# Fitting a helical minibinder to thioredoxin

This site on a Bacteroidota thioredoxin poses a mixed chemical problem. Alanines and larger hydrophobic residues lie among charged side chains and a serine-rich loop, so a binder has to cover nonpolar surface without stranding polar groups away from water.

Target sequence: MVQELTLDQFQQKVYNLSDANASSSLTYLGDKPAIVDFYASWCGPCRMVAPILEELAGEYEGKIVVYKVNTEKEPDLAAAFGIRSIPSILFIPMSGKPQMLQGAMPKDAFKKAIEEYLLK

Starting binder: QSAREAMREFVRAVEREQARQGGGRLSSEEYLEVMRRLAAEYATGSNAERIERLIRAAELVERLLQ

In silico complex, binder last:
């Protein structure tokens, strides 16, 4: 339900970070709004967030897509996004600027963010 | 020895400098400046291109999130 991404998969599905045209902005590559959970296996708060995101991926199936990135396995991707604390949760709308939210939050807060940033 | 190990050393150096300068409170611009400065120390031989690509990626992300 929540899909784990490697760097290559992230660049195919979300943002192509190797775009040779340095003057262009990154363009979101997906056809549905996305959540990306940057996490690590040692992180207690990340373990509390993971089941919440699995529930939401099911509840919003067909409306959003939910991804996760293991920052231990993908240090280049984490460094590119300036991940300084985990969990860091990236919300990517179909139009407009993505939002990065840091830290664990309860399910109701996630639902409000989905409705406000991704589905409004 | 490997390109992957060299990249990890670079990333760890960035993390240490970030922690020294303010922990997780650096702005995106300040974080990029740390990366650029340390790249001059760590970009040798074949890993230079990989470090340059990472910094370019971080610049694109910084523009995205501003």
């Amino acid at each position: 339900m929540v899909q784990e991404l490697t760097l290559d998969q992230f660049q195919q599905k979300v943002y192509n970070l190797s775009d040779a045209n340095a003057s262009s902005s990154l363009t979101y590559l997906g056809d549905k709004p996305a959540i990306v959970d940057f996490y690590a296996s040692w992180c207690g708060p990340c373990r509390m967030v993971a089941p919440i995101l699995e529930e939401l991926a099911g509840e919003y199936e067909g409306k959003i897509v939910v991804y996760k990135v293991n920052t231990e396995k993908e240090p280049d991707l984490a460094a590119a996004f300036g991940i300084r604390s985990i969990p860091s949760i990236l919300f990517i709308p179909m139009s407009g600027k993505p939002q990065m939210l840091q830290g664990a939050m309860p399910k109701d807060a996630f639902k409000k963010a989905i409705e406000e940033y991704l589905l409004k | 020895q490997s390109a992957r190990e060299a990249m990890r050393e670079f990333v760890r150096a960035v993390e240490r400098e970030q922690a020294r300068q303010g922990g997780g409170r650096l702005s995106s611009e300040e974080y990029l400046e740390v990366m650029r400065r340390l790249a001059a120390e760590y970009a040798t031989g074949s890993n230079a291109e990989r470090i340059e690509r990472l910094i370019r990626a971080a610049e694109l992300v910084e523009r995205l999130l501003q």

The binder has three helices. Helix 3 lays L54, A58, V61, L64 and L65 across the target, helix 1 adds M7, V11 and Q18, and helix 2 contributes Y31. The starting design is our first lead, and each new design is compared with the current lead. Every structure and outcome here is computed, with nothing measured at the bench.

## 1. L54W and R56V

The predicted effect of L54W with R56V on binding is unfavorable. Binder L54 rests against target D76, A79 and A80, while R56, also in helix 3, only grazes target A22. The new design cannot be placed reliably. Tryptophan may be too bulky against the target helix, but neither swap is tested alone.

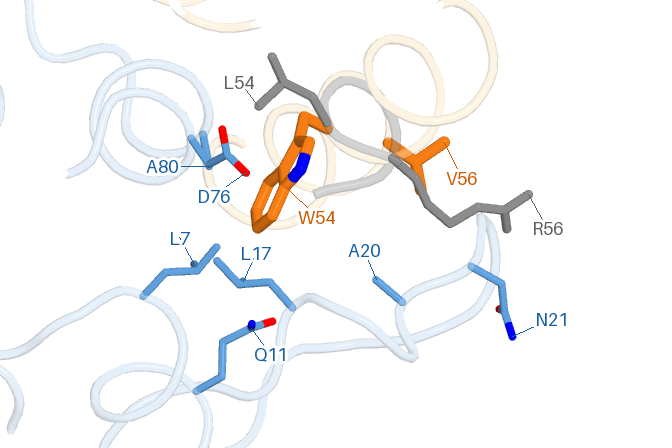
L54W and R56V near target L17, A20, D76 and A80, with old side chains gray, new ones orange and target residues blue. Only one of the repeated predictions is pictured each time, with dashes for its possible hydrogen bonds; the text goes by what most predictions agree on, which may be fewer bonds.

## 2. E49R

According to the model, E49R leaves binding essentially unaffected. Neither side chain at this helix 3 position keeps contact with the target, which probably explains why reversing the charge matters so little. The swap is not kept.

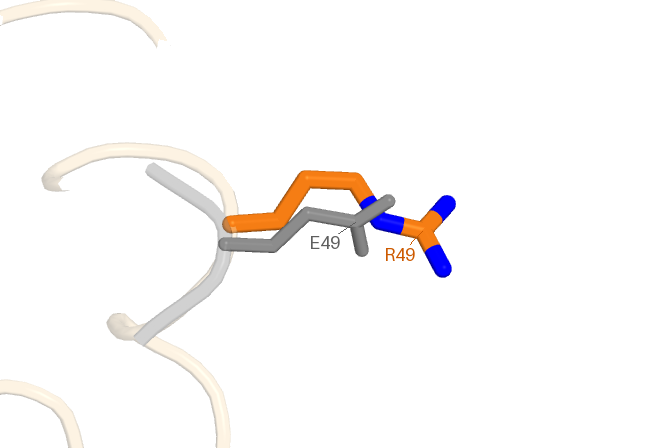
E49R, with no target residue close enough to draw.

## 3. V61I and L64I

V61I and L64I, on the binding face of helix 3, have a roughly neutral influence on predicted binding. I61 keeps target A80 and F81 and adds L17, while I64 meets target Y15, L26 and P98 just as leucine does. This patch appears to accept similar aliphatic shapes, and the current lead stands.

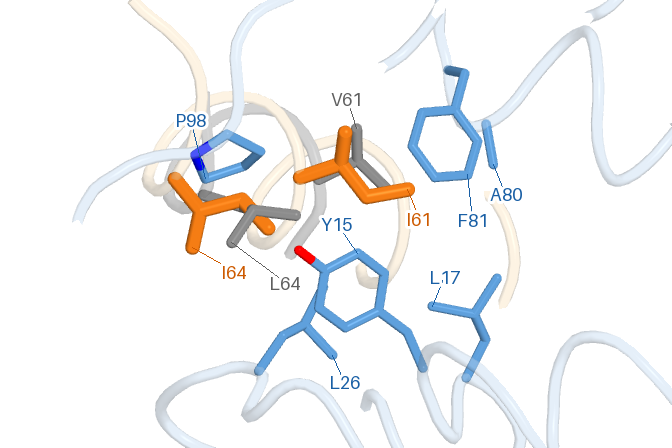
V61I and L64I among target Y15, L17, L26, A80, F81 and P98.

## 4. L60M

Here L60M keeps computed binding about steady. Leucine at this helix 3 position touches target L26, and the more flexible methionine reaches target L17 too. The extra contact brings no clear benefit, so leucine stays.

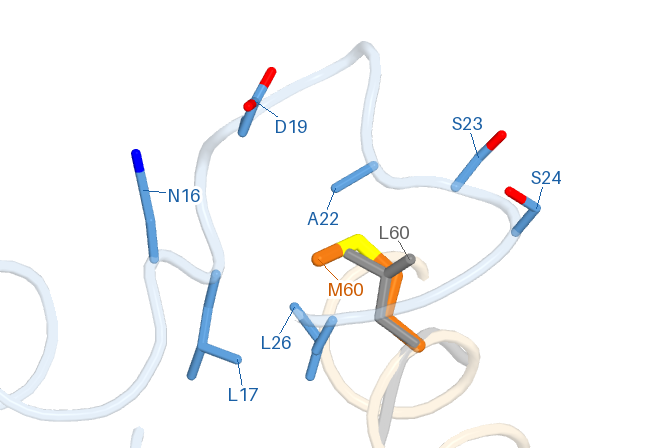
L60M beside target L17, A22, S24 and L26.

## 5. L54K and L65G

Adding L54K and L65G should make binding much weaker. The binder gives up one leucine against target D76, A79 and A80 and another against P98, and no dependable pose emerges. Lysine is costly to bury, and glycine removes packing surface and can fray a helix, so either could be responsible.

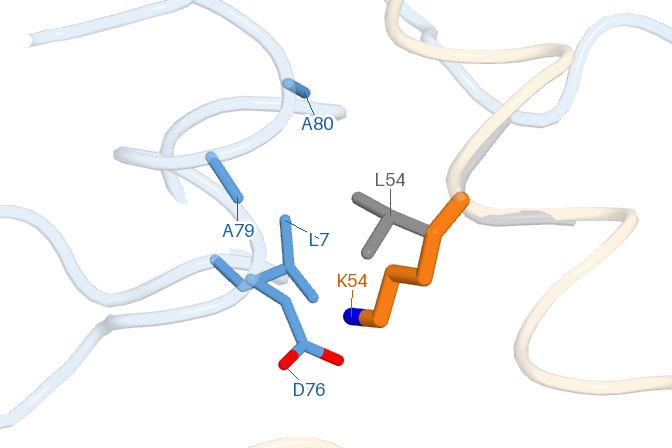
L54K laid onto the earlier design's pose, near target D76, A79 and A80.

## 6. V34I

Introducing V34I is predicted to raise binding greatly, and this design becomes the current lead. Neither residue at this helix 2 position holds a target contact. Elsewhere, binder V11 moves from target A79 to P75, binder L54 loses A79, and binder V61 loses A80. These contacts do not explain the gain, though the extra carbon might adjust how the binder's helices fit together.

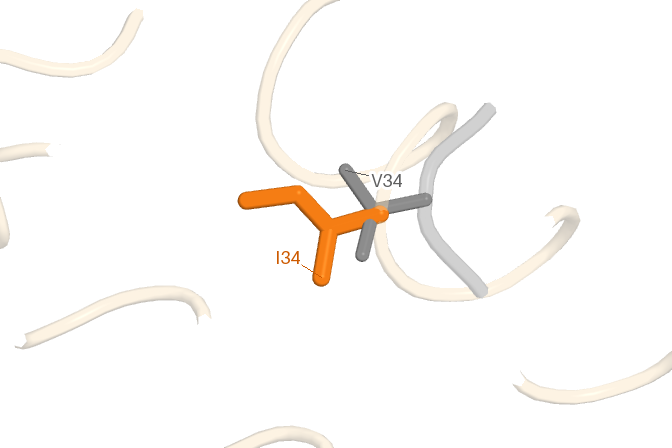
V34I, with no target residue near enough to show.

## 7. G24P and L60R

G24P with L60R has a favorable computed effect on binding, and both are carried forward. In helix 3, R60 retains target L26, adds A22 and hydrogen-bonds to the backbone of target S24. Arginine suits such an edge, with a nonpolar stem for packing and a tip that donates hydrogen bonds.

In the binder's loop, P24 only skims target R84, S85 and Q102, as glycine does, but nearby binder S27 gains a backbone hydrogen bond to R84. Proline may stiffen the loop helpfully, although the two contributions cannot be separated.

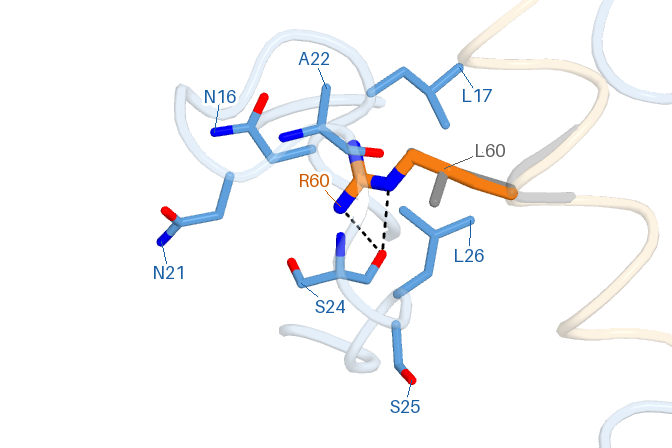
L60R beside target A22, S24, S25 and L26.

## 8. Y31N, A57F, L64W and L65H

In the model, Y31N, A57F, L64W and L65H together decrease binding sharply. On helix 3, F57 and W64 touch more hydrophobic surface, both reaching target F81, but H65 lets go of P98. On helix 2, N31 loses tyrosine's hydrogen bond to the target A79 backbone and its contact with G82. Binder S27 also loses its bond to R84. The added aromatic packing either fails to repay these losses or itself distorts the fit.

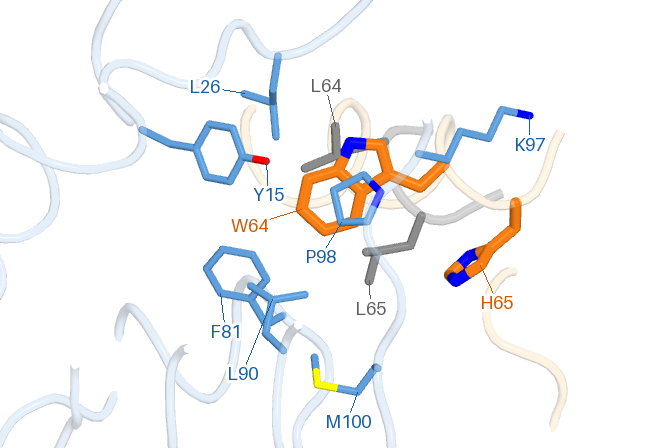
L64W and L65H near target Y15, L26, F81 and P98.

## 9. S27Q

S27Q, in the binder's loop, strongly disfavors predicted binding. The backbone hydrogen bond to target R84 disappears, and binder Y31 no longer leans on that arginine. Glutamine has the same backbone groups as serine, so the damage is probably indirect: the small serine may support a loop shape that presents the main chain to R84.

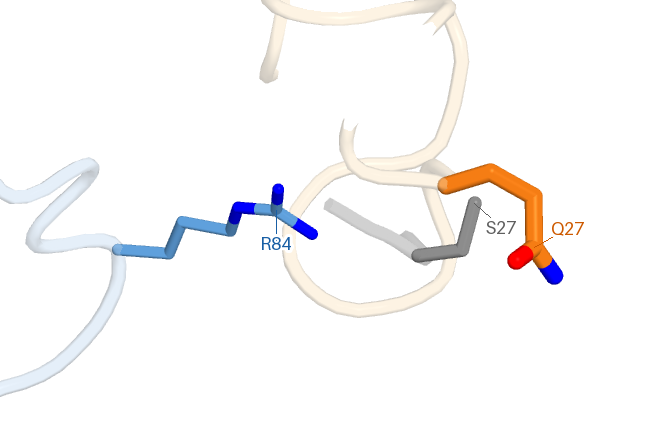
S27Q beside target R84.

## 10. N47D and R60F

Here N47D and R60F, both in helix 3, lower modelled binding. Position 47 has no lasting target contact either way. F60 lies against target A20, S23, S24 and L26, but its ring cannot replace arginine's hydrogen bond. That loss is a plausible cause, though an effect of D47 is not excluded.

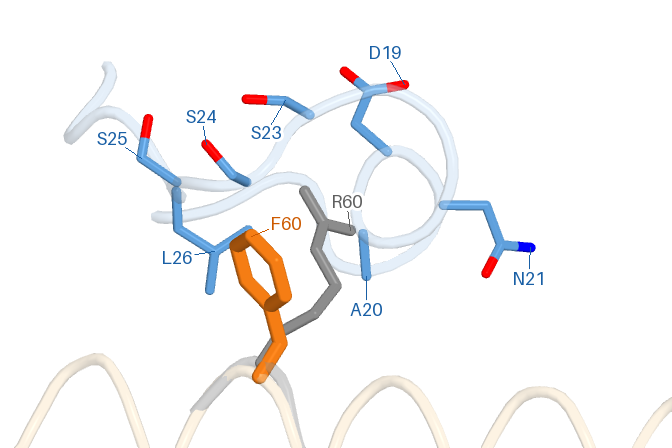
R60F near target A20, S23, S24 and L26.

## 11. S27P and L54Y

With S27P and L54Y added, binding is expected to be far weaker. Proline in the loop loses the backbone bond to target R84, and Y54 in helix 3 keeps target D76 but loses A80. A salt bridge gained between binder R50 and D76 does not rescue the design. An altered loop and an oversized ring could both contribute.

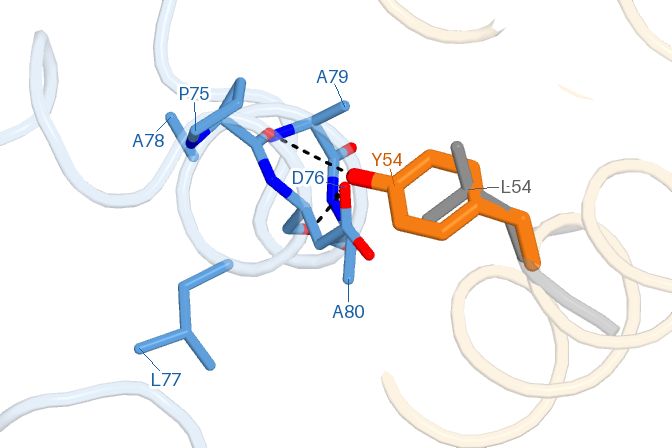
L54Y beside target P75, D76, A79 and A80.

## 12. L26Y

Introducing L26Y into the binder's loop is predicted to lower binding steeply. Binder positions 26 and 27 both lose their backbone bonds to target R84, and Y31 loses its contact there too. In helix 1, R4 and R8 gain bonds to the backbone of target K73 and E72 while V11 leaves P75, suggesting that the larger ring shifts the whole binder.

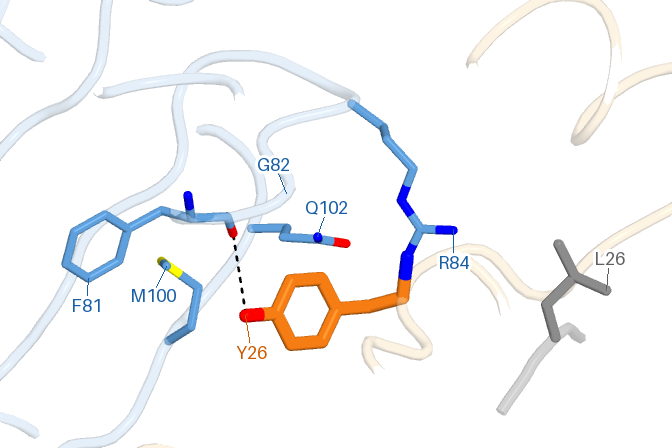
L26Y, with the old binder laid onto the new pose, near target F81, G82 and R84.

## 13. Y31F, A58G, R63Q and L65V

The computed effect of Y31F, A58G, R63Q and L65V is strongly unfavorable. F31 still covers target G82 and R84, but without a hydroxyl it cannot bond to the A79 backbone. Along helix 3, the smaller G58 and V65 scarcely reach target A80 and P98, and Q63 loses the bond to the target S23 backbone. With so much loosened at once, no single swap can be blamed.

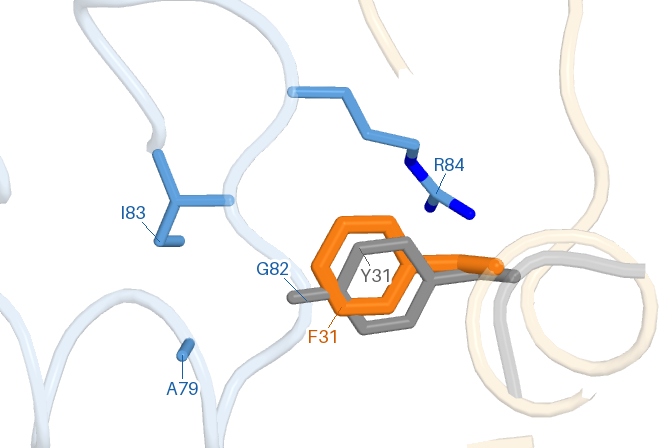
Y31F beside target A79, G82, I83 and R84.

## 14. Q18D, S27Y, A58W and R60A

According to the model, Q18D, S27Y, A58W and R60A decrease binding severely. In the current lead, binder Q18 and S27 engage target R84, A58 sits against target A80, and R60 holds the serine-rich loop. The new design has no trustworthy placement, so crowding by tryptophan and lost hydrogen bonds are only possible explanations.

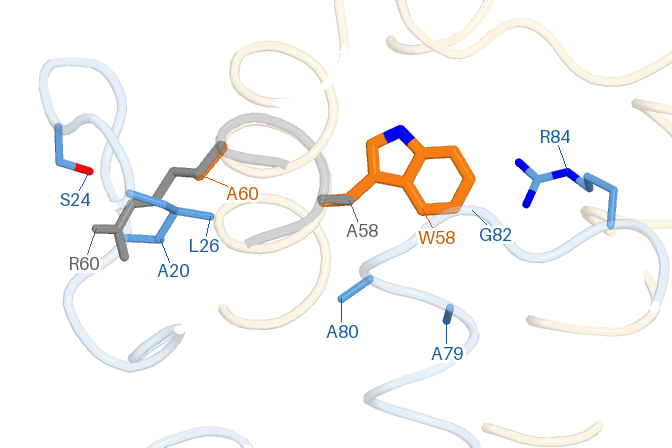
R60A and A58W near target S24, L26, A79 and A80.

## 15. M7N, Y31H, A57Q and A58V

Spread over all three helices, M7N, Y31H, A57Q and A58V heavily disfavor modelled binding. N7 gains a hydrogen bond to target D76, Q57 gains one to the L17 backbone, and V58 keeps A80. However, H31 loses the bond to target A79, and binder V11, Q18 and L54 lose their packing against P75, R84 and D76, respectively. New hydrogen bonds must pay for displacing water and may return too little to cover these losses.

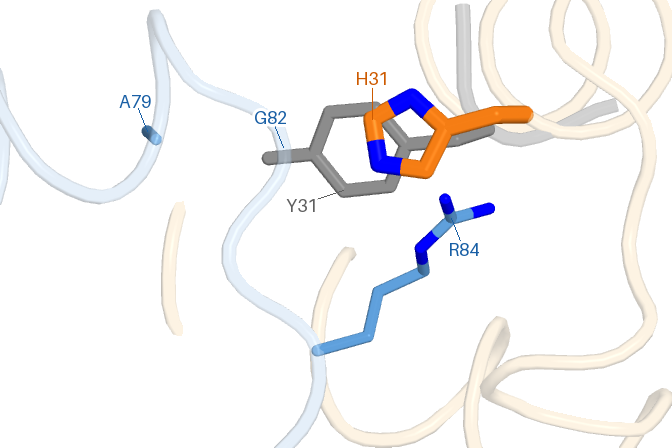
Y31H near target A79, G82 and R84.

## 16. F10Y, E15R, Q18T and E49R

Here F10Y, E15R, Q18T and E49R raise predicted binding, and all four are kept. In helix 1, R15 forms a salt bridge with target E72 where glutamate has no stable contact, and T18 preserves the packing against R84. Positions 10 and 49 stay clear of the target. The new charge pair is the likeliest explanation, especially as E49R alone is neutral in the starting design, but E15R is never isolated.

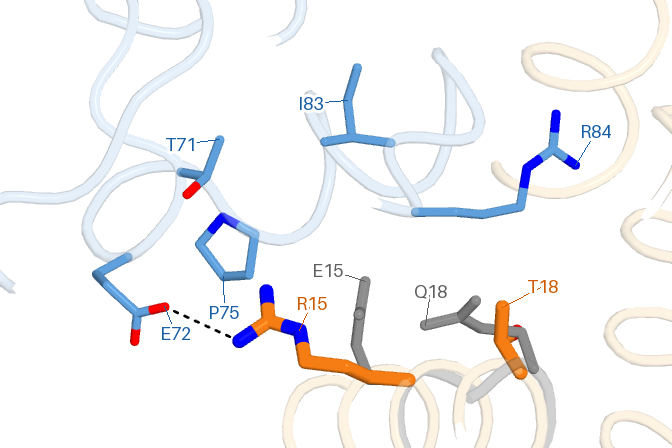
E15R and Q18T near target E72, P75 and R84.

## What this target wants from a binder

Design 16 is the best overall and is predicted to bind far better than the start, with a confidently modelled interface. It carries F10Y, E15R, Q18T, G24P, V34I, E49R and L60R.

Final binder: QSAREAMREYVRAVRRETARQGGPRLSSEEYLEIMRRLAAEYATGSNARRIERLIRAAERVERLLQ

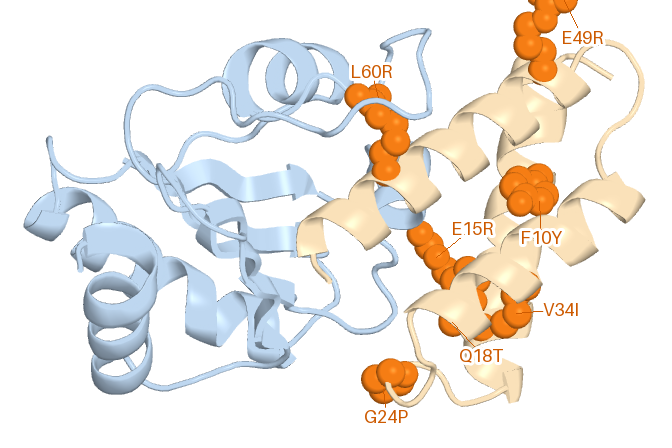
The final complex, with the target pale blue, the binder pale orange and side chains that differ from the start as orange spheres.

The predictions favor modestly sized nonpolar side chains along helix 3: L54, A58 and V61 around target A80 and F81, and L64 and L65 around target P98. Isoleucine is tolerated at 61 and 64, whereas designs putting aromatics, lysine or glycine on this strip fare worse, always with several swaps at once.

Around target R84, they favor keeping binder L26 and S27, where single swaps to larger residues are very costly. Every design replacing binder Y31 also suffers, consistent with a need for both its ring and its hydroxyl, though other swaps always accompany it.

At the edges, the favored designs place arginine at binder 15, opposite target E72, and at 60, against the serine-rich loop. Away from the interface, isoleucine at 34 gives the only gain traceable to one swap. Above all, the predictions favor adding contacts that leave the existing fit intact, and avoiding extra bulk or new hydrogen bonds that come at the expense of the grip on target A79 and R84.